User: The target is a KTSC domain-containing protein from Thiotrichales. Its site spans strands, nearby loops and part of a helix, and the binder is an antibody Fv.

Target: MQYYQNLSGKSGVSTYAVSDDAILVEFRSGATYLYTEAQVGKANFSAMQALAKQGKGLSSFIARQVRKTFMKKFV

Starting design: VH: QVQLVQSGAEVKKPGASVKVSCKASGYNFTNSFINWVRQATGQGLEWMGGMDPNNGDKGYAQKFQGRVTMTTNTAISTAYMELSSLRSEDTAVYYCVRLDLNTTGPLLSRVYDPWGQGTLVTVSS VL: QSVLTQPPSASGTPGQRVTISCSGSSSNIGRGSVSWYQQLPGTAPKLLIYSNNKRLSGVPDRFSGSKSGTSASLAIGGLQSEDEADYYCAANLPENIMGLVFGGGTRLTVL

Co-folded model of the target and the binder:
Amino acid sequence: MQYYQNLSGKSGVSTYAVSDDAILVEFRSGATYLYTEAQVGKANFSAMQALAKQGKGLSSFIARQVRKTFMKKFV
Amino acid sequence: QVQLVQSGAEVKKPGASVKVSCKASGYNFTNSFINWVRQATGQGLEWMGGMDPNNGDKGYAQKFQGRVTMTTNTAISTAYMELSSLRSEDTAVYYCVRLDLNTTGPLLSRVYDPWGQGTLVTVSS
Amino acid sequence: QSVLTQPPSASGTPGQRVTISCSGSSSNIGRGSVSWYQQLPGTAPKLLIYSNNKRLSGVPDRFSGSKSGTSASLAIGGLQSEDEADYYCAANLPENIMGLVFGGGTRLTVL
Repeated sequence: MQYYQNLSGKSGVSTYAVSDDAILVEFRSGATYLYTEAQVGKANFSAMQALAKQGKGLSSFIARQVRKTFMKKFV
Repeated sequence: QVQLVQSGAEVKKPGASVKVSCKASGYNFTNSFINWVRQATGQGLEWMGGMDPNNGDKGYAQKFQGRVTMTTNTAISTAYMELSSLRSEDTAVYYCVRLDLNTTGPLLSRVYDPWGQGTLVTVSS
Repeated sequence: QSVLTQPPSASGTPGQRVTISCSGSSSNIGRGSVSWYQQLPGTAPKLLIYSNNKRLSGVPDRFSGSKSGTSASLAIGGLQSEDEADYYCAANLPENIMGLVFGGGTRLTVL
């Protein structure tokens, strides 16, 4: 995992880890979600990777475009 | 110590079914995926499918779709693989394998470790 | 008819360096990560290398992996008699996070 920069200062995302076809997102609540390219589609996945690395917009993108399309939730 | 221990060898006739168990210990069973891989005698490894014990989601290799059922009992940290309509070509050692997601670095890694000891299923007439 | 192609056999003498190739395509090795497994006779496979080049804890550093384009390689330096085994490469499937495609395996003989 690496720290999300949170350039807006208001994101609920804490950390993330990426691979070519999956991204793991940990929220400040402690909830962690696995998203896969197969589940969210190529365009959405590419956007998630870019937003994670940029440190801005990932949480809102997930809420608007991806919301319930995770592969696995970790508690 | 993380460990997967499988049920013993089985001998079946063509057309029967077999159910192999895999008991996990040493980790939180619902935080990893469980996969099944088989190896026919003198042959290579073949992924059959896997599942998420937390929510029951499954993914089967196309070759086994319709003949394989993967289930878990989370109360006893045990996974099951059932293969139906057995043929002689199904004679193989069947392995369960934990897929764990390693996040200690900046990249997400898939770690297929450990493997169970294997269960020989012999299908003969 | 394995998805990934490995030479069926390899050999070397103690102390030599041996490499085992693994050839795939843009739909597997080109997009995903490669892992390598050692199978000693009569035993379950053991993970050696994951994420192309990372050794599992406890694996000797004479084992190393690499990936370039649609191909991968396992190198075994300082070859020892206990390295005689079958070696399998595998790649993640892009359509399923749990899925693997395997190479046909390479039987390594230590002469």

How do they meet?

Advisor: Every structure and binding effect described here is computed, not measured. With each chain numbered sequentially, heavy-chain CDR-H3 lies along target Met1, Gln2 and the region from Ala17 to Leu24. Heavy-chain Phe33 and light-chain Ile97 cover target Leu34 and Met71. This design is the initial baseline.

User: What does heavy-chain L108F do?

Advisor: It is predicted to weaken binding. In CDR-H3, Leu108 rests against target Ala17, Ala22 and Leu24 and shares a backbone hydrogen bond with Val18. The candidate cannot be placed reliably, perhaps because a rigid ring fits this surface poorly.

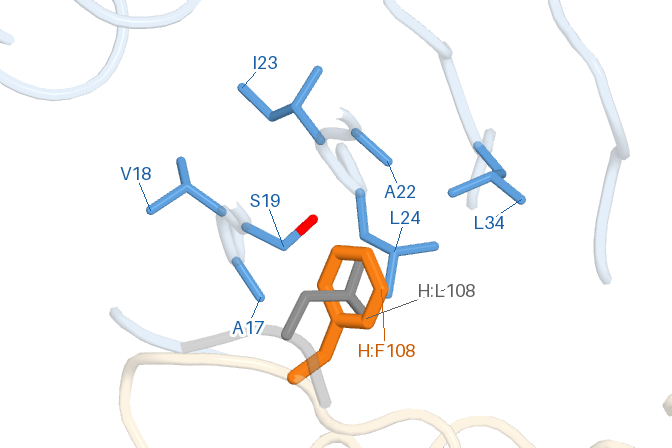
Heavy-chain L108F, with the old side chain gray, the new one orange and target residues, including Ala17, Ala22 and Leu24, blue. In every panel, a dashed line is a polar contact in that particular model; some don't hold up in repeat predictions, and the text doesn't count them.

User: And heavy-chain D52R?

Advisor: The calculation disfavors it. Asp52 in CDR-H2 forms a salt bridge with target Lys72. Arginine would put two positive charges together, a plausible cause, though the resulting arrangement is uncertain.

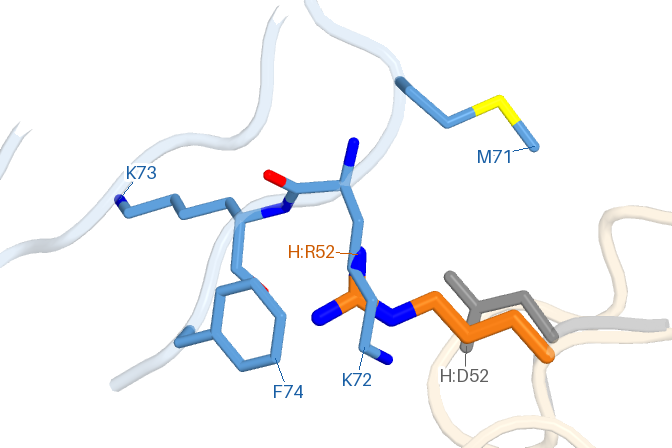
Heavy-chain D52R, laid onto the baseline pose, near target Met71 and Lys72.

User: What about heavy-chain T104F?

Advisor: It scores below the baseline. Thr104 in CDR-H3 only grazes target Met1, and no dependable pose emerges with phenylalanine, so the contacts do not explain the loss.

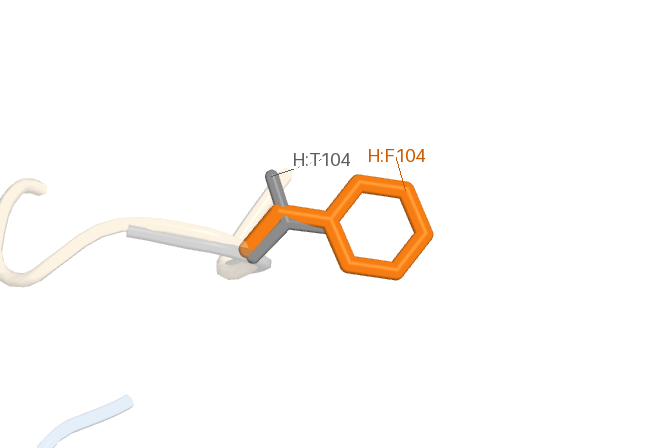
Heavy-chain T104F, with no target residue close enough to draw.

User: How does heavy-chain L108A fare?

Advisor: It underperforms in silico, and its placement is unclear. Alanine probably cannot fill the hydrophobic patch that leucine covers. With phenylalanine also disfavored, size and shape both seem to matter.

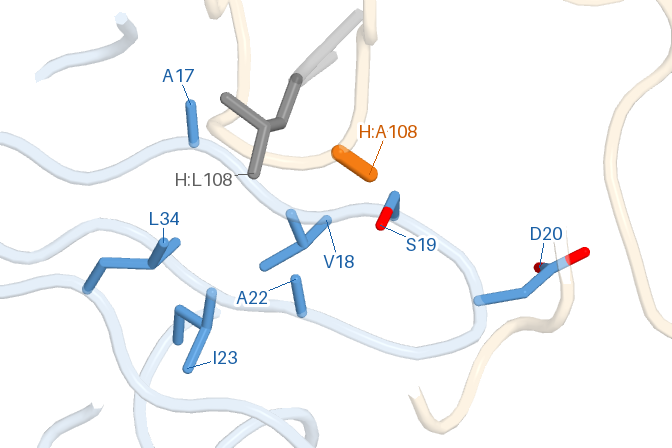
Heavy-chain L108A, overlaid on the baseline pose, beside target Ala17, Val18 and Ala22.

User: What happens with heavy-chain D52N/T104S?

Advisor: The pair is predicted to impair binding and yields no trustworthy pose. Asparagine removes the charge facing target Lys72, while serine removes a methyl group near target Met1. This candidate alone cannot separate their effects.

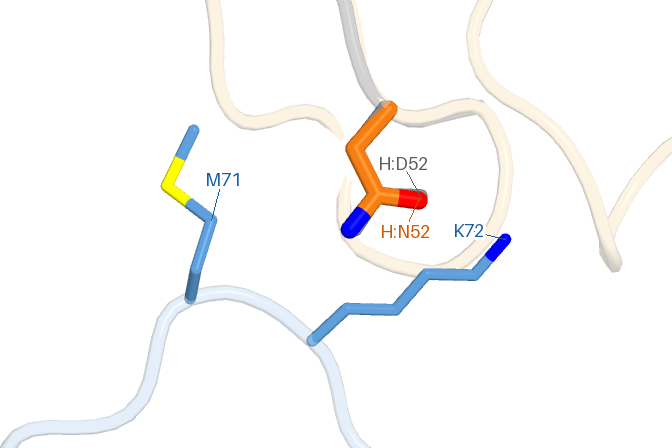
Heavy-chain D52N with target Met71 and Lys72.

User: And heavy-chain N31Y?

Advisor: It scores level with the baseline and is not kept. Asn31 in CDR-H1 brushes target Lys72 and Phe74, whereas tyrosine hydrogen-bonds to the backbone of target Val75. That bond may merely replace one with water.

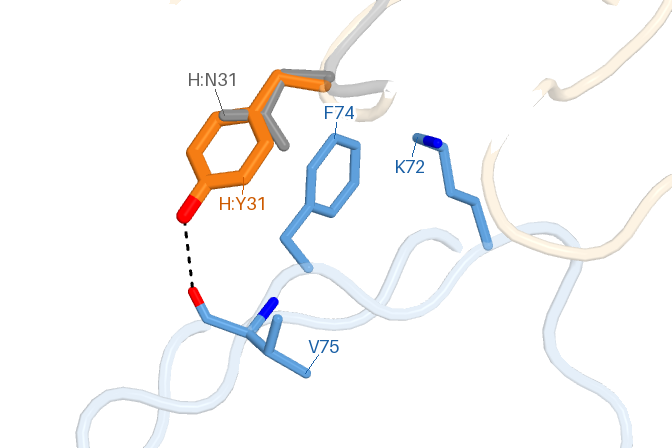
Heavy-chain N31Y with target Lys72, Phe74 and Val75.

User: What does heavy-chain T104S do alone?

Advisor: Predicted binding is essentially unchanged, so threonine stays. Both residues make only slight contact with target Met1. This points to D52N as the likely liability in the earlier pair.

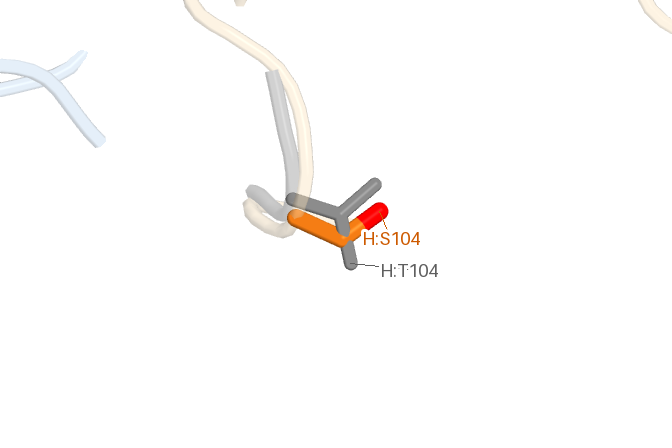
Heavy-chain T104S, with no target residue in drawing range.

User: How about light-chain L93I?

Advisor: The calculation has no clear preference, and the baseline stands. At this CDR-L3 position, both isomers just skim target Asp21, so their branching probably matters little.

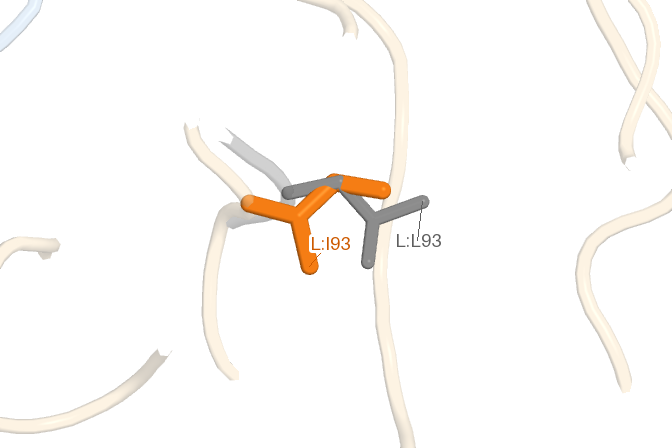
Light-chain L93I, with no target residue near enough to show.

User: And heavy-chain D52A?

Advisor: It is predicted to weaken binding, with no reliable placement. Alanine cannot form the salt bridge to target Lys72. Since it adds neither bulk nor positive charge, losing the carboxylate appears costly in itself, consistent with the arginine and asparagine candidates.

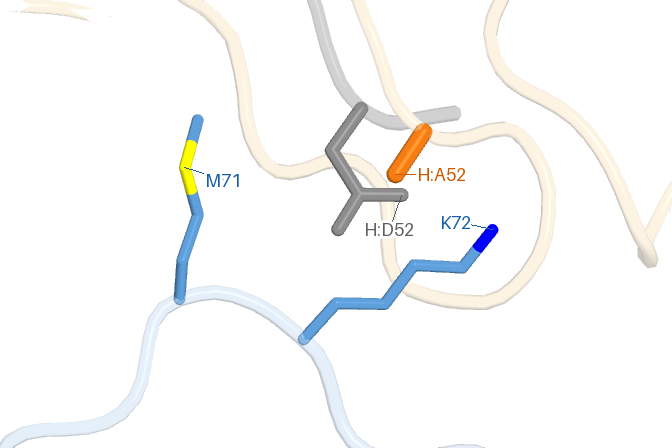
Heavy-chain D52A beside target Met71 and Lys72.

User: What about heavy-chain L101W/G105D?

Advisor: This CDR-H3 pair scores below the baseline. Leu101 sits against target Leu34, and Gly105 shares a backbone hydrogen bond with target Met1. Tryptophan might crowd the interface, or aspartate might restrict the loop, but the pose is unresolved and neither substitution is isolated.

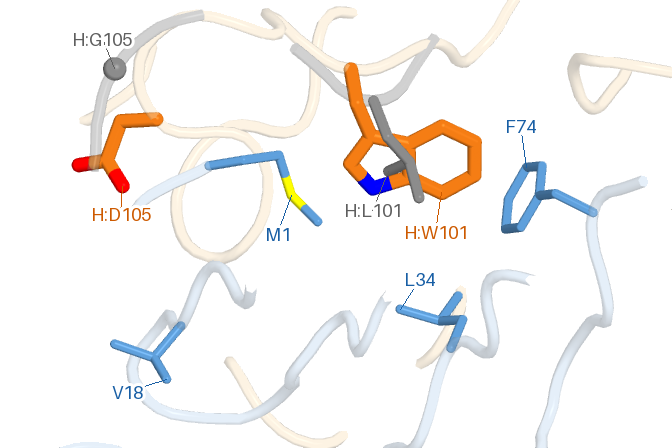
Heavy-chain L101W/G105D, laid onto the baseline pose, with target Met1, Val18, Leu34 and Phe74.

User: How does light-chain G32R fare?

Advisor: It is predicted to improve binding and becomes the baseline. Gly32 in CDR-L1 hardly reaches target Asp20, whereas arginine forms salt bridges with target Asp21 and Glu37. A long, positive side chain appears well suited to this acidic patch.

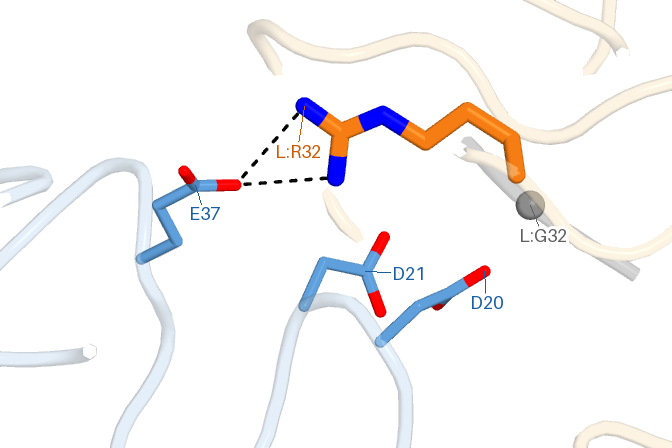
Light-chain G32R with target Asp20, Asp21 and Glu37.

User: And heavy-chain T104N?

Advisor: It roughly ties with the baseline and is set aside. The faint contact with target Met1 gives way to no consistent contact. Light-chain Arg32 gains a backbone hydrogen bond to target Asp20, without evident benefit.

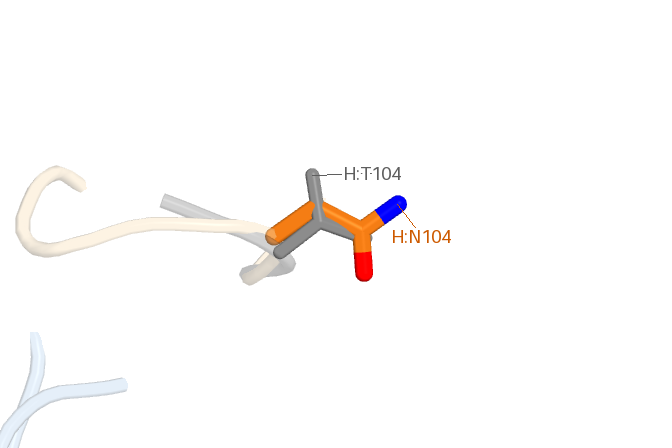
Heavy-chain T104N, with no target residue close enough to appear.

User: What does heavy-chain D57Q/L107Q do?

Advisor: It outperforms the baseline in silico, and both substitutions carry forward. In CDR-H2, Asp57 only grazes target Met71, while Gln57 hydrogen-bonds to that residue's backbone and to target Gln39. In CDR-H3, position 107 stays in slight contact with target Ala17 and Val18.

Heavy-chain Asn55 also gains a hydrogen bond to the target Met71 backbone, while light-chain Arg32 loses its bridge to target Asp21. Glutamine's longer reach and ability to donate hydrogen bonds may help at position 57, but neither substitution can be credited alone.

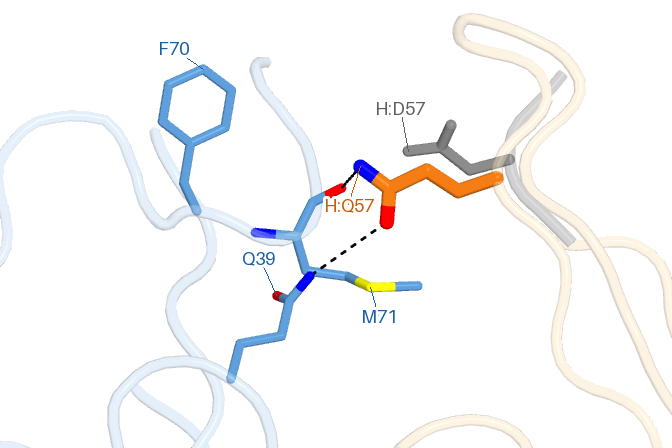
Heavy-chain D57Q with target Gln39, Phe70 and Met71.

User: What about light-chain R32G?

Advisor: The reversion is disfavored by the calculation, so arginine stays. Glycine gives up the salt bridge with target Glu37 and merely brushes Asp20, and light-chain Ser33 loses its backbone hydrogen bond to that aspartate. Heavy-chain Leu101 gains contact with target Phe74, and light-chain Arg31 no longer sits near the like-charged target Lys42, but these changes apparently do not compensate.

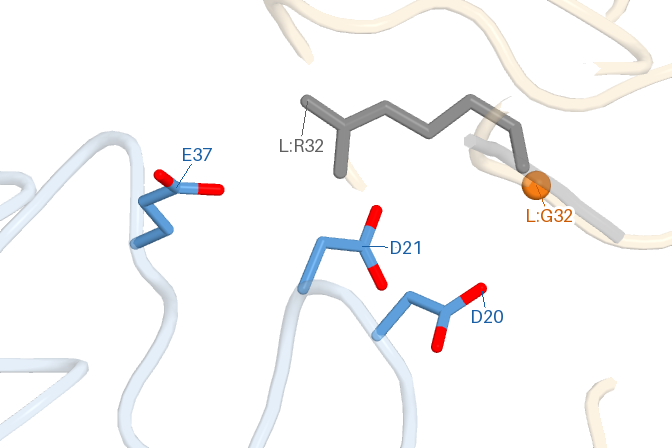
Light-chain R32G with target Asp20, Asp21 and Glu37.

User: And light-chain L93K?

Advisor: It makes no appreciable difference to predicted binding and is not adopted. Like leucine, lysine scarcely contacts target Asp21, and no salt bridge forms. A positive charge seemingly needs suitable geometry as well as a nearby acid.

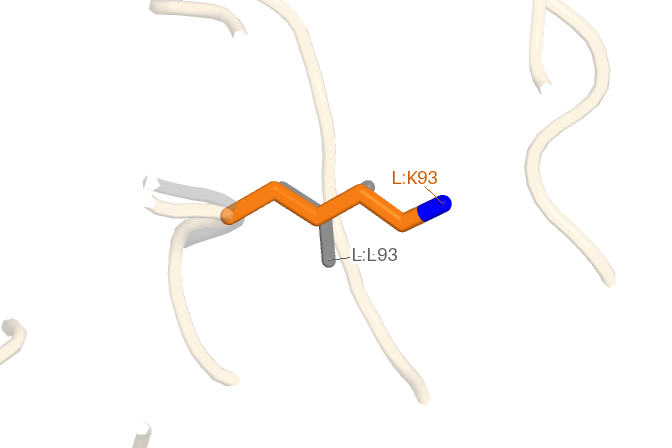
Light-chain L93K, with no target residue within drawing distance.

User: What happens with heavy-chain P106G?

Advisor: It is predicted to strengthen binding and joins the baseline. The backbone of Pro106 in CDR-H3 hydrogen-bonds to target Gln2, whereas glycine pairs with the backbone of target Val18. Heavy-chain Thr103 adds a hydrogen bond to the target Met1 backbone and contact with Ala17, and heavy-chain Leu108 reaches target Ile23.

Backbone hydrogen bonds are lost from heavy-chain Gly105 to target Met1 and from light-chain Ser33 to target Asp20. Glycine offers flexibility and a backbone NH that proline lacks, which may let the loop settle against the strand.

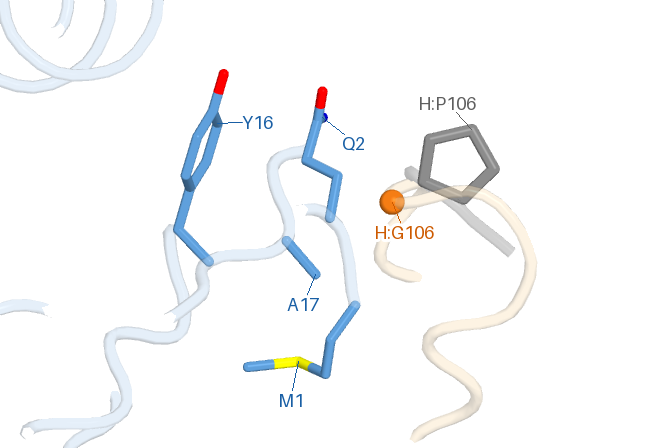
Heavy-chain P106G with target Met1, Gln2, Tyr16 and Ala17.

User: How about heavy-chain N31E?

Advisor: It scores about the same as the baseline, so asparagine remains. Both residues only skim target Lys72 and Phe74, and glutamate makes no salt bridge with the lysine.

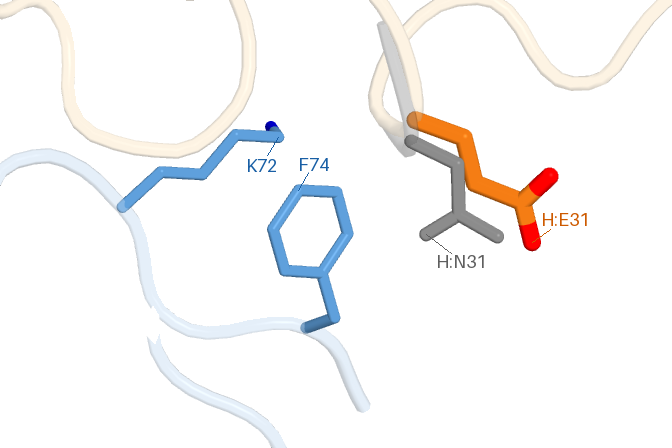
Heavy-chain N31E near target Lys72 and Phe74.

User: Which design comes out best overall?

Advisor: The one carrying heavy-chain D57Q/P106G/L107Q and light-chain G32R. It scores far above the start, with moderate confidence in its predicted interface. In this model, light-chain Arg32 bridges both target Asp21 and Glu37. Heavy-chain Asn55 keeps its hydrogen bond, but those of Gln57 are not evident, so their role is uncertain.

Final design: VH: QVQLVQSGAEVKKPGASVKVSCKASGYNFTNSFINWVRQATGQGLEWMGGMDPNNGQKGYAQKFQGRVTMTTNTAISTAYMELSSLRSEDTAVYYCVRLDLNTTGGQLSRVYDPWGQGTLVTVSS VL: QSVLTQPPSASGTPGQRVTISCSGSSSNIGRRSVSWYQQLPGTAPKLLIYSNNKRLSGVPDRFSGSKSGTSASLAIGGLQSEDEADYYCAANLPENIMGLVFGGGTRLTVL

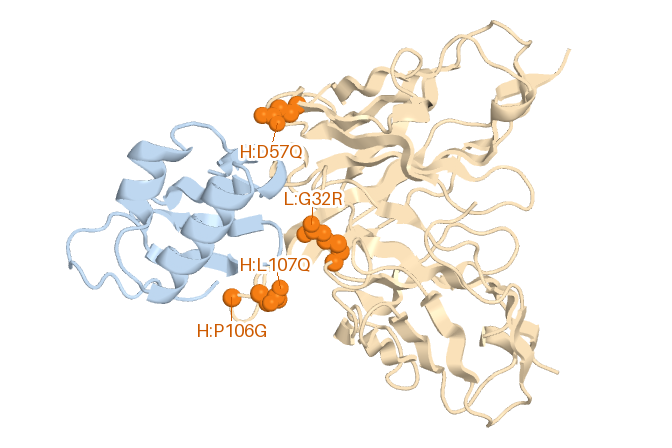
The whole final complex, with the target pale blue, the binder pale orange and side chains that differ from the start as orange spheres.

User: What does this target want from a binder?

Advisor: The predictions favor fitted hydrophobic contacts alongside well-placed charges: leucine at heavy-chain 108 against target Ala17, Ala22 and Leu24, aspartate at heavy-chain 52 facing target Lys72, and arginine at light-chain 32 reaching target Asp21 and Glu37. They also favor glycine at heavy-chain 106, pairing with the target Val18 backbone, and glutamines at heavy-chain 57 and 107 taken together.

Heavy-chain Phe33 and Leu101 and light-chain Ile97 supply nonpolar cover around target Leu34, while heavy-chain Thr103 holds target Met1 and heavy-chain Arg110 pairs with target Asp21, though no candidate isolates their contributions.

The calculations argue against removing the negative charge at heavy-chain 52, putting alanine or phenylalanine at 108, putting phenylalanine at 104, or combining L101W/G105D. The peripheral substitutions tried at heavy-chain 31 and light-chain 93, like the small polar ones at heavy-chain 104, offer no predicted gain.